The target is a MoaD/ThiS family protein from Chloroflexota.

Target sequence: MPLITVQFYTLWRQYLGVDQVSIEAESLEDALNQIDQRYGAVLKAKLQARGVKVDGKMHDFSMVLLNNTNVRNLKADTLKEGDALRFFPPVMGG

Starting minibinder sequence: DSVEEAMILEDMVEALAALGGLSSSEAKKLLKLVASGDKDAVKSKFESILKSVDDEDNKKEVKRLIDKILKRVDDVDLDAFLKFVQ

Here is the predicted structure of the unmutated complex.
């Protein structure tokens, strides 16, 4: 299984207390689900405490890049050893 | 809260840098350029980044993010932002 680095940016770093983690994942979908399982509830709790209601999985209310490309624009579900999966707050929303 | 506004602006600039393929050193320089308040230099650098992006979907996202950053820069306390990004 590819070993990838998951990076969290500014607000997400603060809310989670984590800058990055390394995970093994079979696919992009697997990686996204693993991150939601580890951090989704904590992030939702932090947002709810600030009066922000969010629905869905962590990647549904984040801007997520695989390397330099928004995952919404990817057609393949493939990961490679050493890929970076980057989570930002939804900077394009709003 | 000026701290949260600074963090949102930092996230926007970091996302722009990532979409543009900038290194972490280049992203740090971009943050400081935004904090400088030199709008002409910022616009010029953002256009250079936009031109460097070949993927059409990424280019559209970079365009939208540039617009959002430039609008937010007008509203954010740049002195506070500069202290935050240092």
């Amino acid at each position: 299984m590819p070993l990838i680095t998951v990076q969290f940016y500014t607000l997400w770093r603060q809310y989670l207390g984590v800058d990055q983690v390394s995970i093994e994942a079979e696919s992009l979908e697997d990686a996204l689900n693993q991150i939601d399982q580890r951090y989704g509830a904590v992030l939702k709790a932090k947002l709810q405490a600030r009066g922000v209601k969010v629905d869905g999985k962590m990647h549904d209310f984040s801007m997520v890049l695989l390397n330099n490309t928004n995952v919404r624009n990817l057609k393949a579900d493939t990961l490679k050893e050493g890929d970076a999966l980057r989570f930002f707050p939804p900077v394009m929303g709003g | 809260d000026s701290v949260e506004e600074a963090m949102i602006l930092e996230d926007m600039v970091e996302a722009l840098a990532a979409l543009g393929g900038l290194s972490s050193s280049e992203a740090k320089k971009l943050l400081k350029l935004v904090a400088s308040g030199d709008k002409d230099a910022v616009k010029s650098k953002f256009e250079s980044i936009l031109k460097s992006v070949d993927d059409e979907d990424n280019k559209k996202e970079v365009k939208r993010l540039i617009d959002k950053i430039l609008k937010r820069v007008d509203d954010v306390d740049l002195d506070a932002f500069l202290k935050f990004v240092q």

All structures and binding effects described here are predicted by computation, not measured in a laboratory.

The first variant changes the starting design, our initial reference, by M12Q. Binder M12 sits in helix 1 and rests against target V91. Predicted affinity is essentially unchanged, so the mutation is not kept. Glutamine still touches V91 and adds a hydrogen bond to its backbone, which may just offset the cost of a more polar side chain.

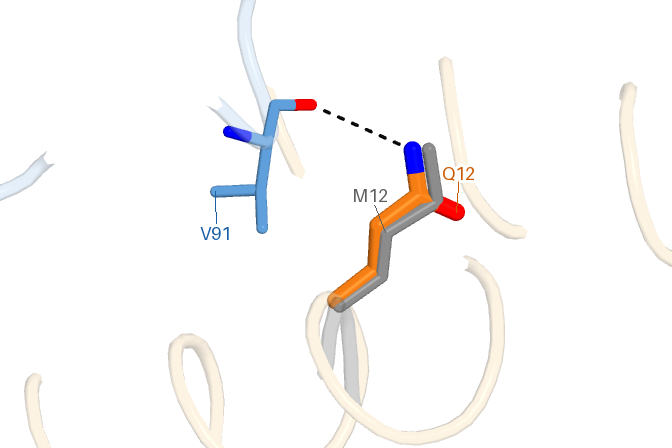
M12Q beside target V91, with the old side chain in gray, the new one in orange and target residues in blue. Dashes in these pictures mark polar contacts in a single prediction; the description keeps to bonds found in a majority of the models.

M12V puts a short, branched side chain at the same spot beside target V91. This variant is a much poorer predicted binder and cannot be placed reliably on the target. Methionine and glutamine are both long and flexible, whereas valine may lack their reach and fit the helix less well.

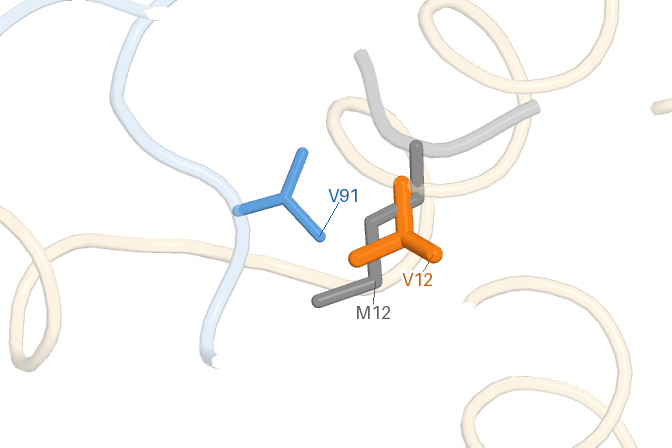
M12V next to target V91.

D11L replaces a helix 1 aspartate that hydrogen-bonds to target T10 and to the backbone of target T10 and L11, while touching P89. Predicted binding holds about level, and the reference stays. Leucine gives up those bonds but lies against target T10, F88, P89 and V91, and binder E4 loses its salt bridge to target R50. Nonpolar contact seems to compensate for the lost polar interactions.

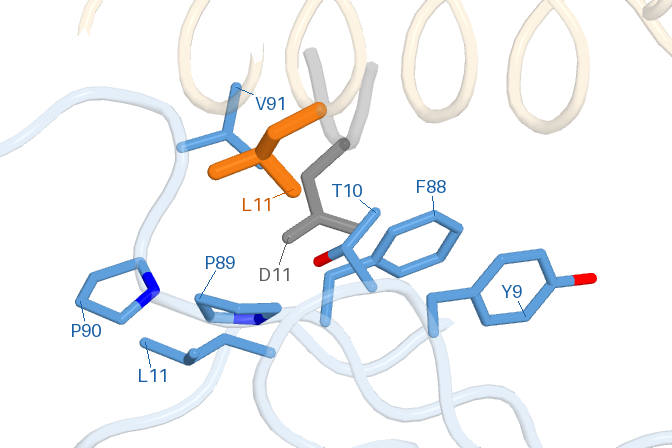
D11L among target Y9, T10, L11, F88, P89, P90 and V91.

In helix 4, D57N removes the charge from a residue that leans on target N73. The mutation is predicted to improve binding, and this variant becomes the reference. Asparagine touches the same N73, so the contacts do not explain the gain. One possibility is that a neutral amide is easier than a carboxylate to shield partly from water.

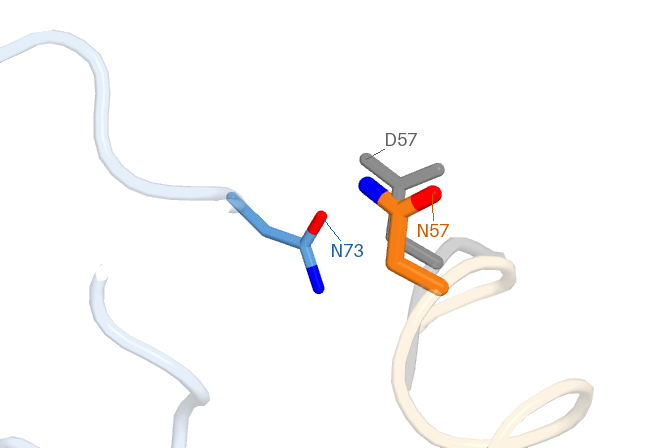
D57N beside target N73.

E61Y alters a helix 4 glutamate that hydrogen-bonds to target N70 and N73 and touches M92. Predicted affinity decreases sharply. Tyrosine instead meets target M63, F88, P89, P90 and M92 and bonds to the P89 backbone, while the binder shifts and its M7 loses contact with target T10 and L11. The ring probably does not fit the original arrangement, a reminder that new contacts need not make a better interface.

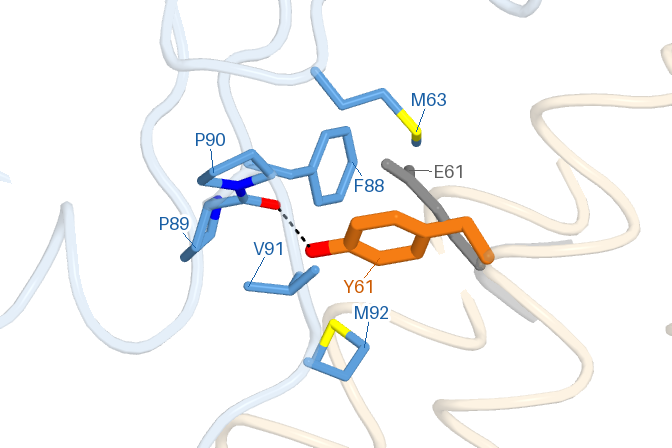
E61Y with target M63, F88, P89, P90, V91 and M92, the reference binder superimposed on the variant's pose.

D11V revisits the aspartate that bonds to target T10 and L11 and touches Y9 and P89. It is predicted to impair binding severely. Valine touches target T10, P89 and V91 but makes no hydrogen bonds, and binder M7 loses contact with target T10 and Q14. Leucine also gave up the bonds, so the difference may be that valine falls short of F88 and is less suited to a helix.

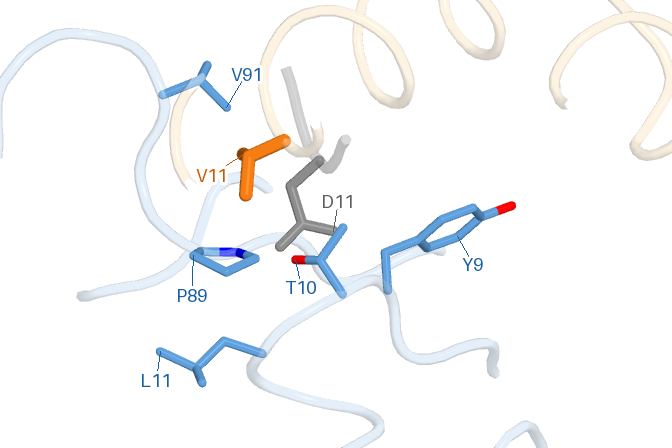
D11V among target Y9, T10, L11, P89 and V91.

A15T enlarges a helix 1 alanine that faces target M63 and F88. The result is a far poorer predicted binder, with no dependable model of the complex. A plausible cause is that threonine brings a hydroxyl into a nonpolar patch with little to hydrogen-bond to.

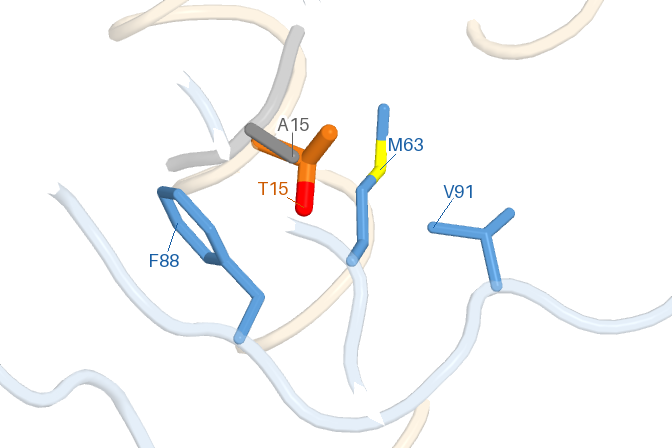
A15T near target M63, F88 and V91.

With E61L, a hydrophobic residue replaces the glutamate bonded to target N70 and N73. Predicted affinity falls steeply. Leucine still touches target N70 and M92 but cannot hydrogen-bond to either asparagine, and binder K68 loses its bond to the backbone of target G93. As with tyrosine, nonpolar contact appears to be a poor substitute for these bonds.

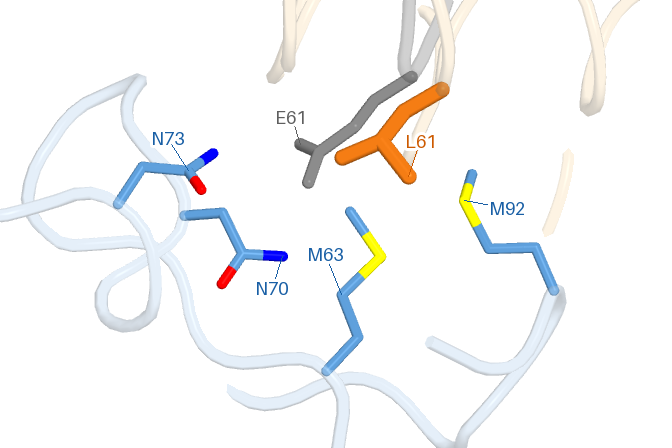
E61L with target M63, N70, N73 and M92.

The next variant combines N57L and N58Y at the start of helix 4. Binder N57 touches target N73, and binder N58 bonds to the backbone of target N68. Together the mutations are predicted to impair binding greatly, and the binder's position becomes uncertain. Larger, more hydrophobic residues may clash with this asparagine-rich surface, though neither mutation can be blamed alone.

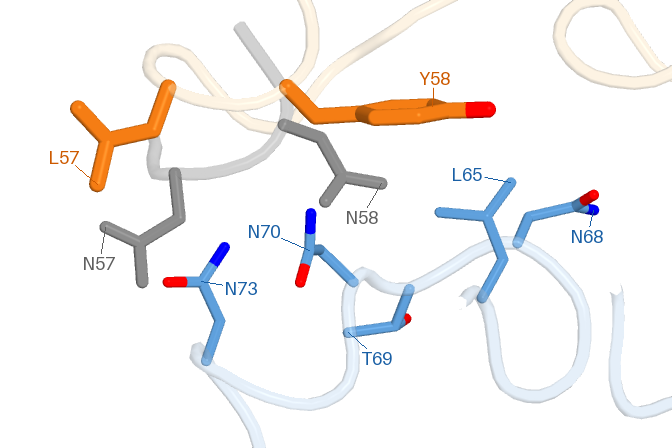
N57L and N58Y near target L65, N68, T69, N70 and N73.

E61D shortens the side chain that bonds to target N70 and N73 while preserving its charge. Predicted affinity hardly moves, and E61 is retained. Aspartate keeps the bond to target N73 but loses N70, and binder N58 switches its bond from the target N68 backbone to N73. Set beside tyrosine and leucine, this suggests that a hydrogen bond to N73 is what position 61 most needs.

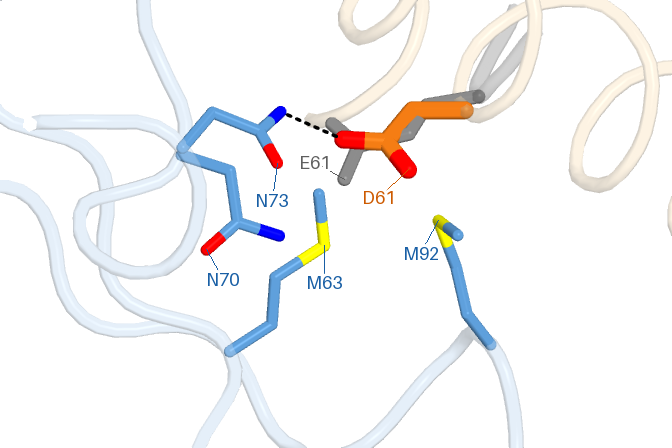
E61D with target M63, N70, N73 and M92.

A15W, N57L, L65I and K68L arrive together. In the reference, binder A15 faces target M63 and F88, binder N57 touches N73, binder L65 meets V91 and M92, and binder K68 touches M92 and bonds to the G93 backbone. This is a much poorer predicted binder, with no trustworthy placement. Tryptophan may be too large for an alanine's space, but the other mutations could also contribute.

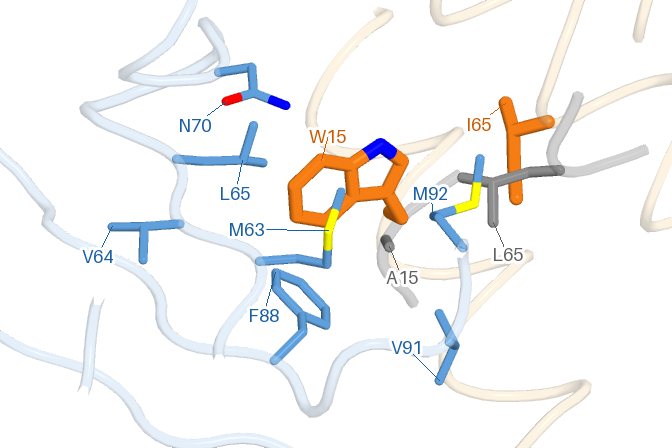
A15W and L65I with target M63, V64, L65, N70, F88, V91 and M92.

E10D and L65I form a chemically conservative pair. Binder E10 hydrogen-bonds to target T10, and binder L65 lies against target V91 and M92. Predicted affinity decreases substantially. Both new residues keep their partners, although binder E61 loses target M92 and binder K68 loses its bond to G93. These changes do not clearly explain so large a drop, or show which mutation causes it.

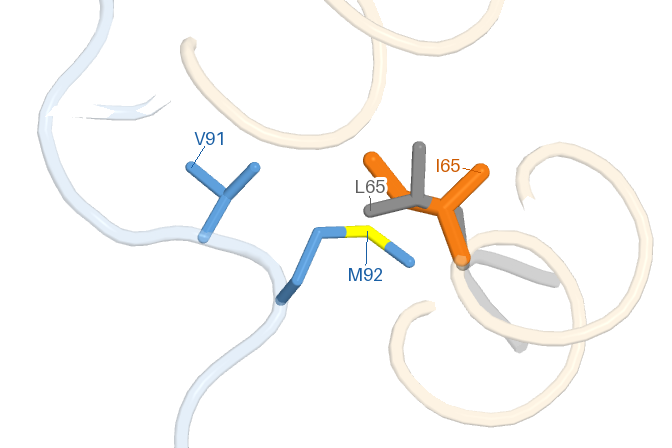
L65I beside target V91 and M92.

Another variant carries M7Y, E10D, A15V and E61A. Binder M7 touches target T10, L11 and Q14, binder E10 bonds to T10, binder A15 faces M63 and F88, and binder E61 bonds to N70 and N73. The set is predicted to impair binding heavily and yields no reliable complex. Removing the E61 bonds is a reasonable suspect given the earlier variants, but the individual effects cannot be separated.

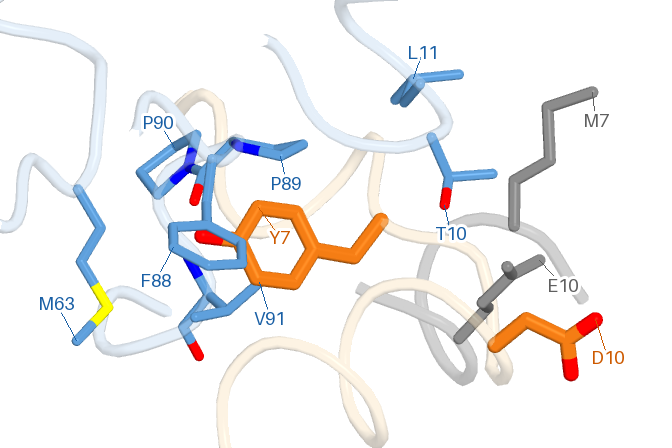
M7Y and E10D with target T10, L11, M63, F88, P89, P90 and V91, the variant superimposed on the reference's pose.

A15V is now paired with Q86N. Binder A15 faces target M63 and F88, while Q86, at the binder's C-terminus, has no consistent contact with the target. Predicted affinity increases, and both mutations enter the reference. Valine meets the same M63 and F88, and binder D11 and E14 now also touch F88, although D11 loses its bonds to the target backbone and binder E10 its bond to T10.

Since N86 also makes no regular contact, V15 is the likelier contributor, though it is not tested alone. Valine resembles threonine in shape but lacks the hydroxyl, which supports the idea that this site favors a compact, nonpolar residue.

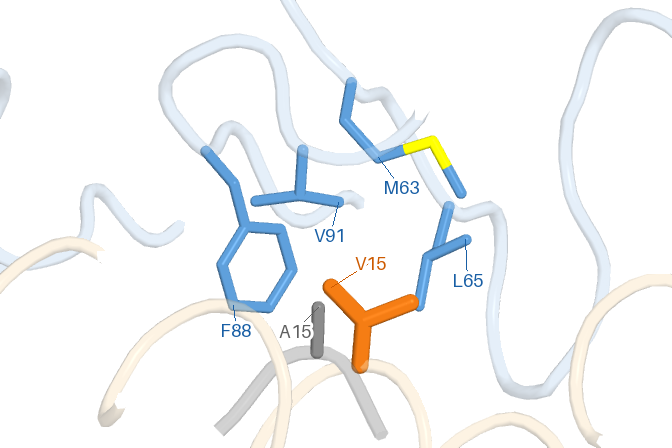
A15V with target M63, L65, F88 and V91.

The following variant brings I8Q, D11N, E14M and L78R. Binder D11 bonds to target T10 and touches F88 and P89, and binder E14 lies against Y9 and F88. Neither I8 in helix 1 nor L78 in helix 5 regularly touches the target. The variant is a better predicted binder and becomes the reference with all four mutations.

Binder N11 keeps the bond to target T10 and adds one to the P89 backbone, whose carbonyl can accept a hydrogen from an amide but not from a charged aspartate. Binder M14 rests against target Y9 and T10, while Q8 and R78 remain out of contact. The new bond and the removal of negative charge near nonpolar residues may help, but the credit belongs to the set.

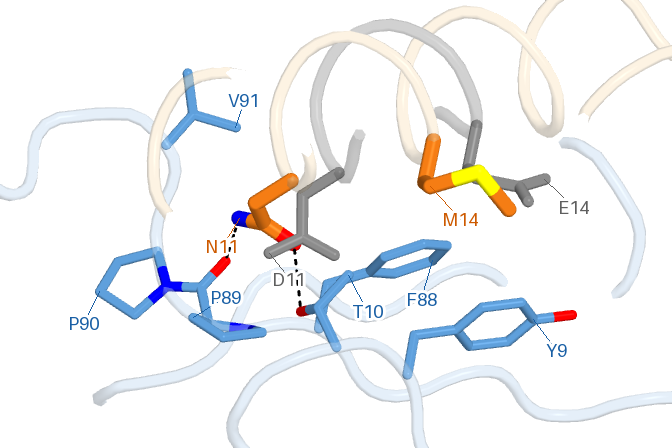
D11N and E14M with target Y9, T10, F88, P89, P90 and V91.

L19M, G21V, E61K and L65A are tried together. Binder L19 touches target L65, the binder's loop residue G21 grazes target N68, binder E61 bonds to N70 and N73, and binder L65 meets V91. Predicted affinity drops markedly, and the binding arrangement is left uncertain. Charge reversal at 61, lost bulk at 65 or a stiffer loop at 21 could each play a part.

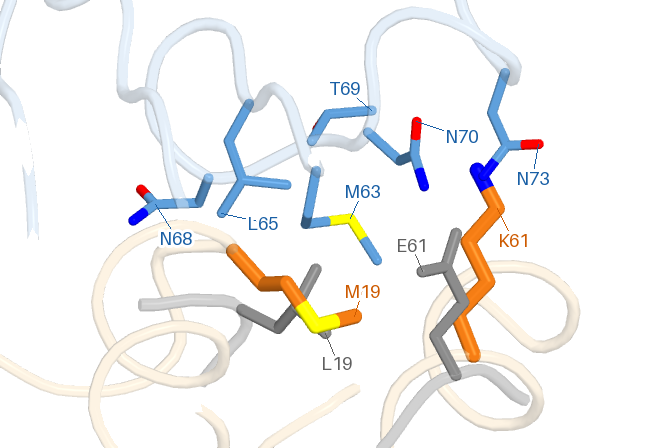
E61K and L19M with target M63, L65, N68, T69, N70 and N73, the variant superimposed on the reference's pose.

N58T changes the binder asparagine that bonds to the backbone of target N68. The variant is about as good a predicted binder as the reference and is not adopted. Threonine only brushes target T69 and N73, while binder K68 gains contact with target G93. The bond to N68 therefore seems dispensable, at least with a small polar replacement.

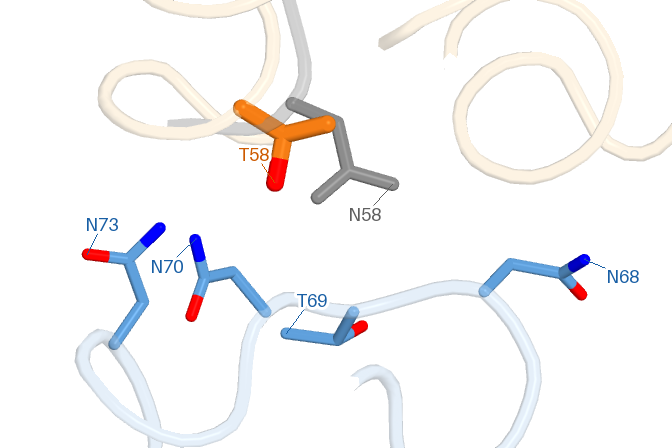
N58T near target N68, T69, N70 and N73.

E4K reverses a charge near the start of helix 1. Binder E4 paired with target R50 in the starting design but has no lasting contact in the reference. Predicted binding is essentially unaffected, and E4 stays. Lysine makes no consistent contact either, so the position is probably too exposed for its charge to matter much.

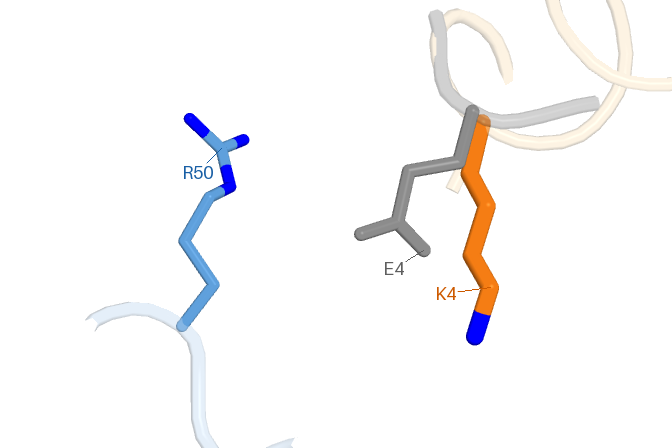
E4K shown with target R50.

E4N puts a neutral amide in place of the same unpaired glutamate. Predicted affinity again stays level, leaving the reference unchanged. Asparagine also finds no regular partner, which suggests that the original salt bridge is not needed in this design.

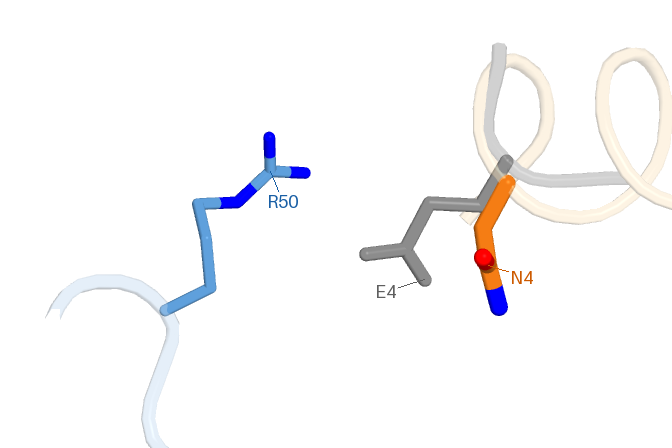
E4N shown with target R50.

The best design overall carries I8Q, D11N, E14M, A15V, D57N, L78R and Q86N. It is a far better predicted binder than the starting design, and its interface is modelled with confidence.

Final sequence: DSVEEAMQLENMVMVLAALGGLSSSEAKKLLKLVASGDKDAVKSKFESILKSVDDENNKKEVKRLIDKILKRVDDVDRDAFLKFVN

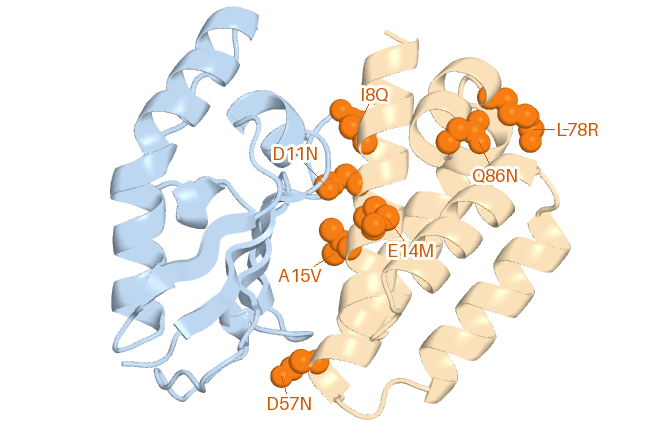
The whole final complex, with the target in pale blue, the binder in pale orange and side chains that differ from the start as orange spheres.

The predictions favor a binder that covers the target's nonpolar patch with side chains of modest size and meets its polar edges with hydrogen bonds. In helix 1, binder V15 fits against target M63, F88 and V91, flanked by binder M14 on target Y9 and T10, binder L19 on target L65 and binder M7 on target L11. Position 11 is best served by asparagine, which bonds to target T10 and the P89 backbone, although aspartate and leucine are workable. Position 12 accepts a long side chain such as methionine or glutamine.

In helix 4, the models favor an acidic residue at 61 that bonds to target N73, with glutamate also reaching N70. They prefer asparagine to aspartate at 57 and accept asparagine or threonine at 58. Binder L65 and K68 lie against target V91, while position 4 tolerates either charge or none.

The predictions argue against valine at 11 or 12, threonine at 15, and leucine or tyrosine at 61. Tryptophan at 15, bulky hydrophobic residues at 57 and 58, and the pairing of E10D with L65I also look unfavorable, though these mutations are tested only in combination.